# Shaping a nanobody against Leuconostoc acylphosphatase

The target was acylphosphatase from Leuconostoc: MKSYQVNVFGIVQGVGFRWFAQQTARTYHIVGWVKNESNGSVLMHIQGKETDIIDFIATIQQGTGFSRVDKIIKEVIIPFDANSFAIR

The starting nanobody was: QVKLEESGGGLVQAGRSLRLSCAASEHLSSFFAVGWFRQAPGKERESVAVIVIIDDSISYADSVKGRFTISRDNAKKTLYLQMNSLKPEDTAVYYCAALSRSNPSAASWGQGTQVTVSS

In silico complex, binder last:
């Protein structure tokens, strides 16, 4: 199990991106949360198996047809307790 | 194959209103998300208003909040954009777009309808 903070930059707010992230998290068994940031980015805390996180990030980078992902910053964080993936 | 057809564009004076319509080949409830986008000359296409169907949330661009309203008529398979208090800066080609639930990575787009707002 690995835990990361993930910040996604681009055209990612107001386009259904947080719901897309939640659906993707369910597919790859990722727990944590996602929220919009005042600077226009989307911020996530994610926790799961490293192989599932790789697939999750690849899917997030592809994005939706309404979004454009310009940059993703991933940083290791301390493990946390969660049993779902929440939209905040 | 999803088909989207916009109508209702035209030339209008600043301060006036227009309503855009988008006829879809499918029920709107079957999509992941639907919305209106616009592209002005020399600019990138931008979101105007988006409905995320599966959680019933609506988002507007800051530049149109309070002036534009997105709505839908599920029986008619039609998405609407009511545009009030139009400004010259709203001049653009307006596109209807949809994301399928099965493949949200690609959007279906209409042909676009021109909206020109004169001062």

Nothing was measured in the laboratory; all structures and effects on binding were computed predictions.

## The contacts with target G14 and F66

The first mutant combined S59->H in CDR2 with A97->M in CDR3 (numbered sequentially, not by an antibody scheme). S59 had rested against target G14, and A97 against target F66. The pair was expected to reduce affinity greatly. The mutant could not be placed reliably on the target, leaving no contacts to interpret. Both replacements were larger, so crowding was plausible, but neither could be blamed individually.

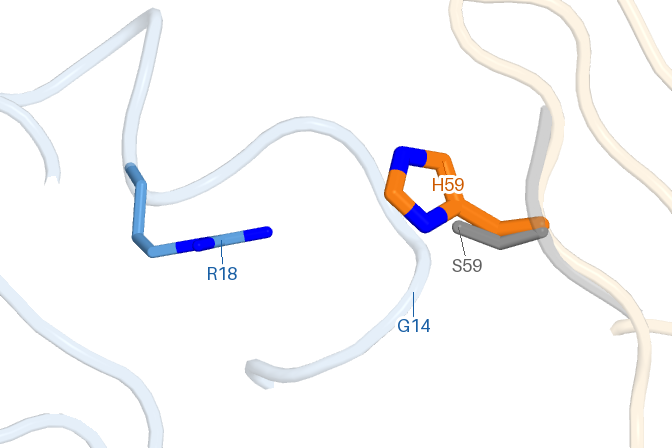
S59->H is overlaid on the earlier pose, with the old side chain in gray, the new one in orange, and target G14 and R18 in blue. Only one of the repeated predictions is pictured each time, with dashes for its possible hydrogen bonds; the discussion ignores those that don't recur across predictions.

G35->F put an aromatic ring on a CDR1 position that had only grazed target F66. A large loss of affinity was predicted, again without a dependable binding pose. Glycine has no side chain, and that absence may have left room needed by the target's ring or by neighboring nanobody residues.

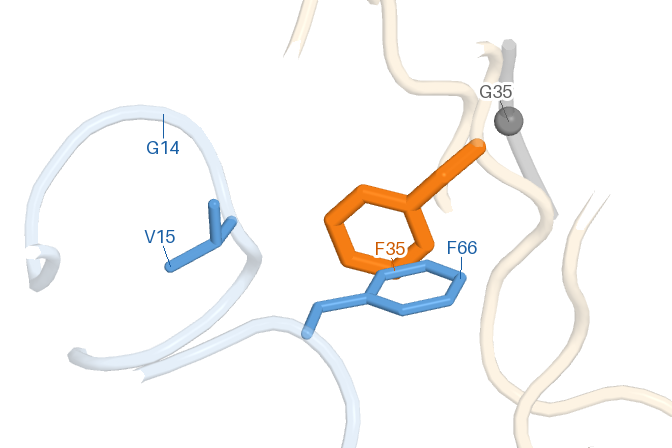
G35->F is overlaid on the earlier pose near target G14, V15 and F66.

V50->I lengthened a CDR2 side chain that lay against target F66. It was expected to enhance affinity, and this mutant replaced the starting nanobody as the best design so far. I50 still met F66, and its extra carbon probably filled spare space while preserving valine's branched, hydrophobic character. Elsewhere, binder V52 shifted from target W19 to G16, binder R101 gained a backbone hydrogen bond to target Q23, and binder L99 lost contact with target T64.

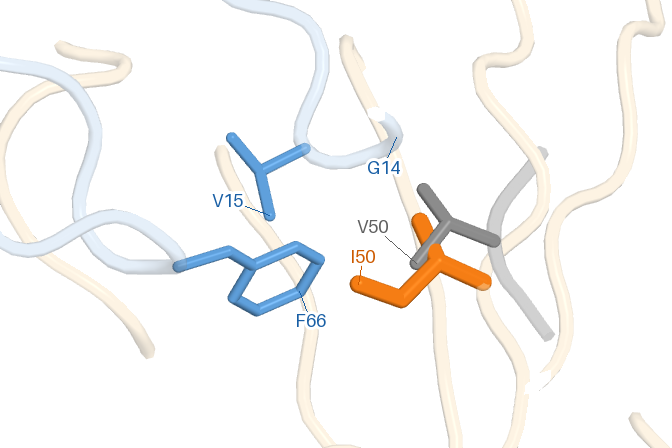
V50->I is shown with target G14, V15 and F66.

## The target helix around W19 and F20

Onto that design went F32->V in CDR1 and A106->R in CDR3. F32 had touched target G16, W19 and F20, whereas A106 had scarcely reached target G65. Predicted affinity rose, and both mutations were carried forward. V32 retained only the W19 contact, and R106 remained peripheral. Binder P104 now reached target W19, L99 regained target T64, and V52 moved from target G16 to G14, while binder D55 lost its packing and hydrogen bond with W19. The smaller residue at 32 may have let CDR3 settle against the helix, although neither mutation was tried alone.

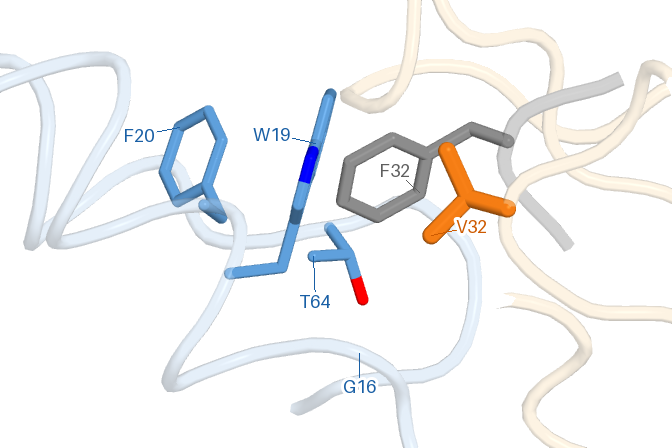
F32->V is shown beside target G16, W19, F20 and T64.

The next mutant paired V34->I in CDR1 with P104->Y in CDR3. V34 had only brushed target F66; P104 had lain against target W19 and F20, its backbone hydrogen-bonded to that of target G65. The combination was expected to reduce affinity and was dropped. Both new residues preserved those contacts. Binder V52 gained target V15 and G16, and S59 bonded to the backbone of target G14, but L99 lost target T64 and S105 lost its hydrogen bond to the backbone of target G63. Removing a rigid proline may have loosened CDR3, though I34 could also have contributed.

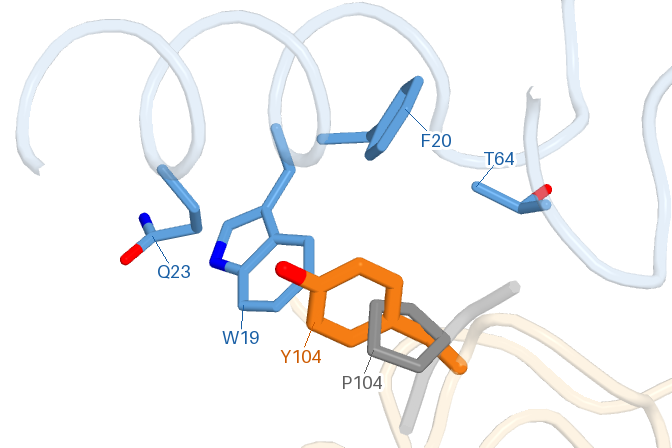
P104->Y is shown with target W19, F20, Q23 and T64.

F31->L and I54->V each shortened a hydrophobic side chain. F31, in CDR1, had made no consistent target contact, while I54, in CDR2, had leaned on target W19. Together they were expected to enhance affinity, and both joined the best design so far. L31 still lacked a steady partner and V54 still met W19, but binder V52 now reached target V15 and G16 as well as G14. The reduced bulk perhaps let CDR2 sit closer to that loop; the credit belonged to the pair.

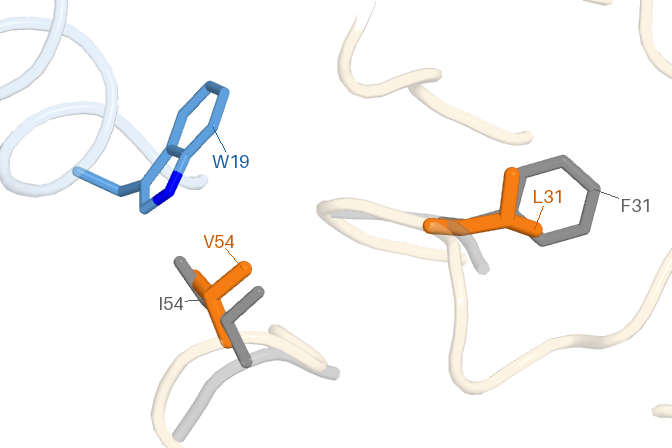
I54->V and F31->L are shown with target W19.

## The pocket around the target's T64–F66 loop

A98->V and L99->T changed adjacent CDR3 residues. A98 had made only glancing contact with target F66, whereas L99 had stretched along target T64, G65 and F66. Affinity was predicted to fall, so neither was kept. V98 stayed marginal, and T99 touched G65 and F66 but no longer T64. Shorter and more polar than leucine, threonine probably covered the loop less well, though V98's effect could not be separated out.

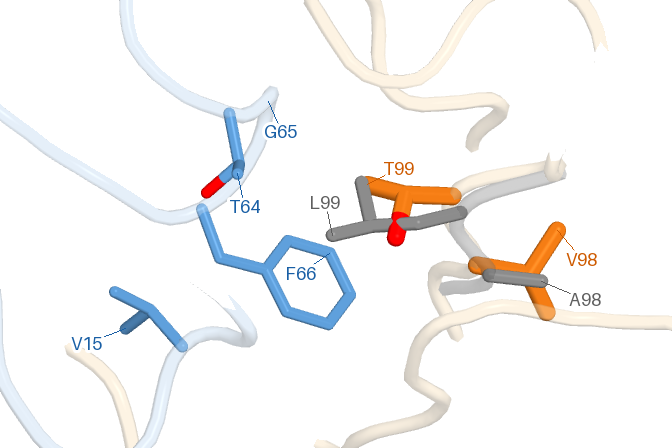
L99->T and A98->V are shown with target V15, T64, G65 and F66.

A33->Q, in CDR1, was then combined with P104->Y. A33 had sat against target F66, and P104 against target W19 and F20, with its backbone bond to target G65. This mutant was expected to reduce affinity sharply. Q33 kept F66 and hydrogen-bonded to the backbone of target G16, while Y104 lost W19. Binder E44 gained a salt bridge with target R68, and binder S47 a hydrogen bond to the backbone of target G14, but V52 left target G14, V15 and G16 for W19. The new polar bonds apparently did not repay the disturbed packing, perhaps because polar groups must shed water to form them.

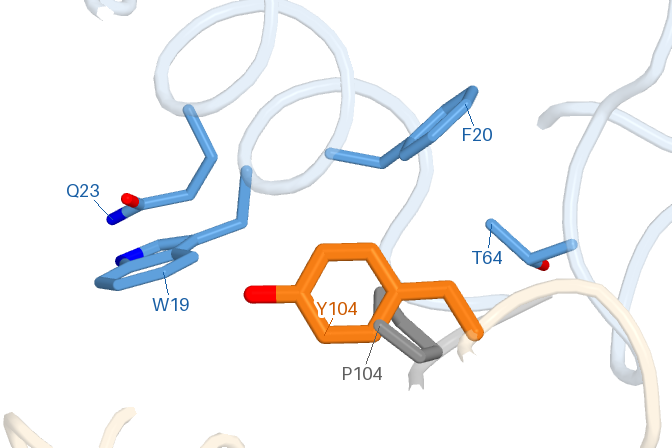
P104->Y is drawn among target W19, F20, Q23 and T64.

A33->F and A107->L enlarged two alanines that had both touched target F66, with A107, in CDR3, also meeting target G65. The predicted result was a steep drop in affinity. The nanobody adopted a different pose, with F33 against target F20, G63 and T64, and L107 against target Q62. Neither now touched F66, suggesting that added bulk at one or both positions had closed its pocket.

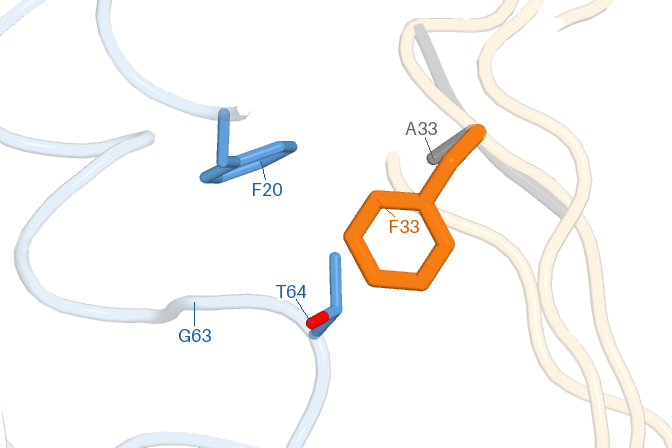
A33->F is shown with target F20, G63 and T64, with the earlier binder overlaid on the new pose.

Another mutant restored the original ring with V32->F and added L99->A. V32 had contacted target W19, and L99 target T64, G65 and F66. Affinity was expected to be much lower. F32 reached target G16, W19 and T64, while A99 hardly met F66. Binder S59 gained a hydrogen bond to the backbone of target G14, but V52 lost G14 and binder D55 lost its salt bridge with target R18. Uncovering the loop was a likely cost, although this pairing could not establish that.

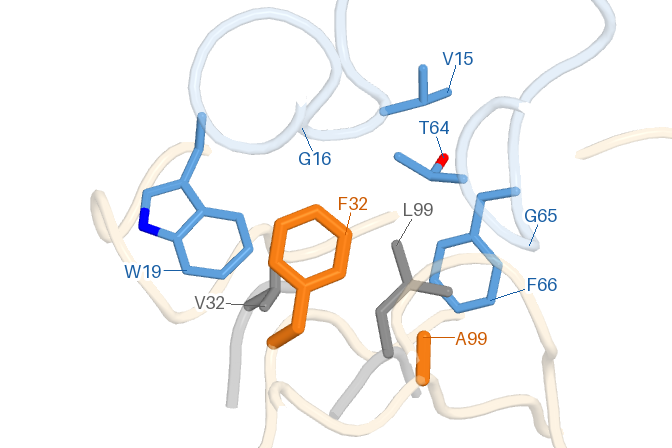
V32->F and L99->A are shown with target V15, G16, W19, T64, G65 and F66.

A33->S added a hydroxyl where alanine had met target F66, and V54->Y placed a ring where valine had met target W19. The pair was expected to reduce affinity. Both contacts survived, and Y54 additionally reached target I87, so the contacts did not explain the loss.

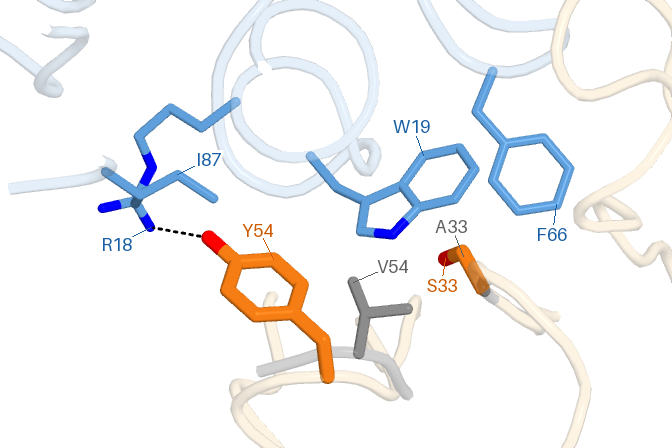
V54->Y and A33->S are shown with target R18, W19, F66 and I87.

A33->L changed only the alanine beside target F66. Modelled affinity fell substantially. L33 touched target V15 as well as F66, but binder I50 lost F66, and binder V52 lost target V15 and G16. Leucine was chemically suited to an aromatic partner, so size was the likelier problem: it seemed to make its own contacts by displacing those of its neighbors.

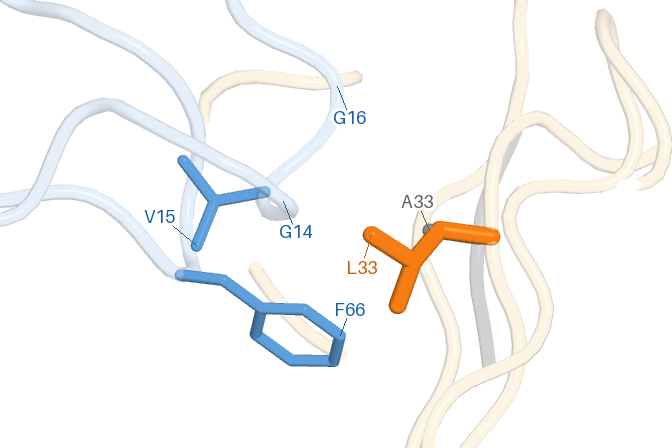
A33->L is shown with target G14, V15, G16 and F66.

L99->A, on its own, cut back the side chain that had spanned target T64, G65 and F66. It was expected to reduce affinity greatly. A99 merely grazed G65 and F66, supporting the idea that leucine's nonpolar reach mattered. That reading also fitted the milder predicted loss in the mutant carrying threonine, which had kept part of the coverage.

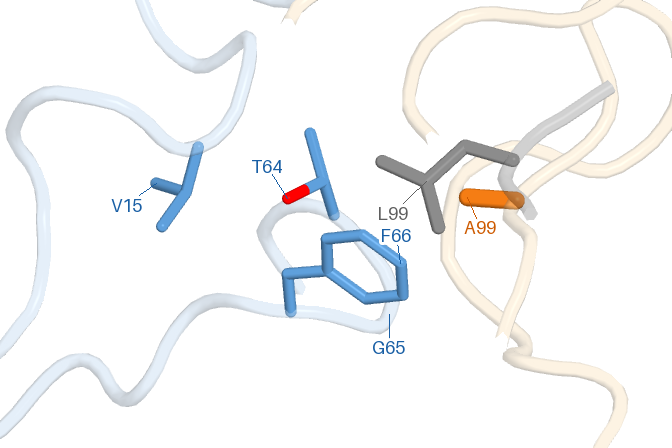
L99->A is shown with target V15, T64, G65 and F66.

## The margins of target W19, G65 and F66

G35->V was tried with V54->L. G35 had been at the fringe of target F66, and V54 in contact with target W19. The prediction was a large reduction in affinity, and no trustworthy pose emerged. The resemblance to G35->F suggested that position 35 had little room for a side chain, although L54 could not be cleared.

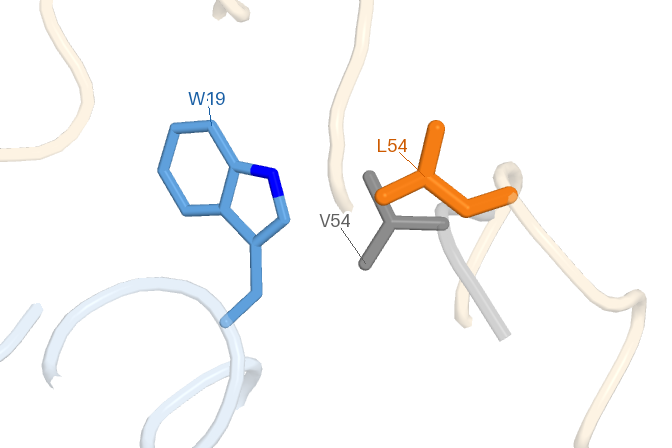
V54->L is overlaid on the earlier pose beside target W19.

R106->Q removed a positive charge from a CDR3 residue that had only skimmed target G65. Affinity was expected to stay about the same, and the best design so far retained arginine. Q106 was just as peripheral, implying that the charge contributed little.

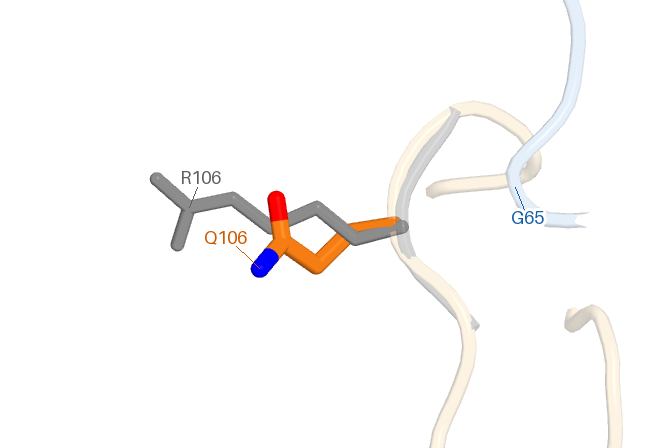
R106->Q is shown beside target G65.

V34->T exchanged a methyl group for a hydroxyl on a CDR1 residue in faint contact with target F66. Predicted affinity was essentially unchanged, and valine stayed. T34 touched F66 just as lightly, and its similar shape probably made it an easy substitute.

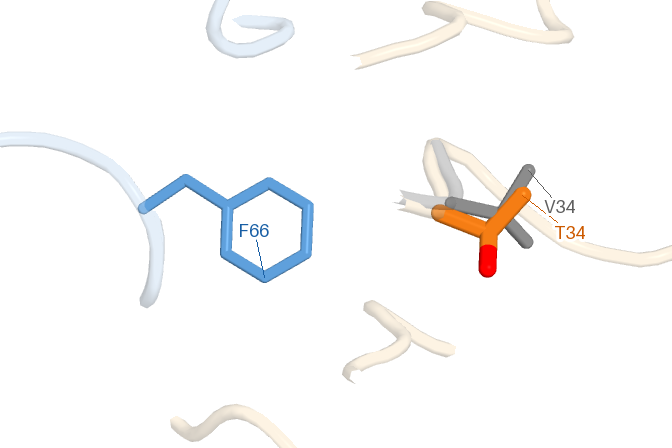
V34->T is shown beside target F66.

## The interface as a whole

The overall best design carried F31->L, F32->V, V50->I, I54->V and A106->R. Together these were expected to enhance affinity greatly over the start, and the interface was modelled with confidence.

Its sequence was: QVKLEESGGGLVQAGRSLRLSCAASEHLSSLVAVGWFRQAPGKERESVAIIVIVDDSISYADSVKGRFTISRDNAKKTLYLQMNSLKPEDTAVYYCAALSRSNPSRASWGQGTQVTVSS

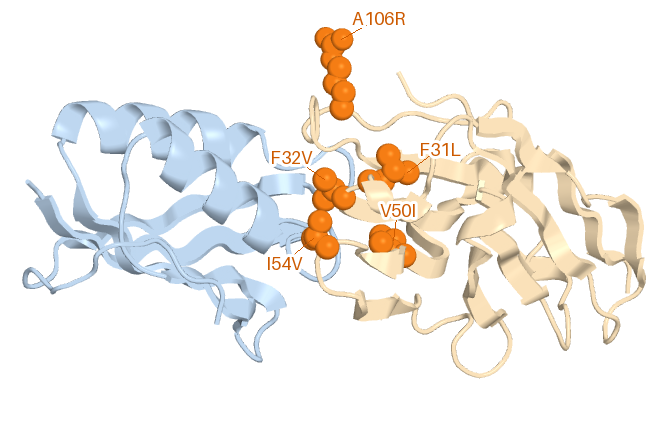
The whole complex shows the target in pale blue and the binder in pale orange, with side chains that differ from the start as orange spheres.

The predictions favored a snug hydrophobic pocket for target F66, formed by binder A33, F37, I50, A97, L99 and A107. The clearest preferences were for a small alanine at 33, isoleucine over valine at 50, leucine's reach at 99, and glycine nearby at 35. Binder P104 and S105 secured the same loop through hydrogen bonds to the backbone of target G65 and G63, respectively.

At the helix, the favored design used compact V32 and V54 against target W19, supported by binder R101 and P104, with the proline also covering target F20. Binder V52 lay along target G14 to G16, and binder D55 paired its charge with target R18. Binder positions 34 and 106 each tolerated a neutral polar substitute.

The predictions argued most directly against bulk at binder positions 33 and 35 and against shortening L99. Enlarging A97, P104 or A107, or placing leucine or tyrosine at 54, also fared poorly, though only tested in combination. Overall, they favored modest adjustments of hydrophobic size that preserved neighboring contacts.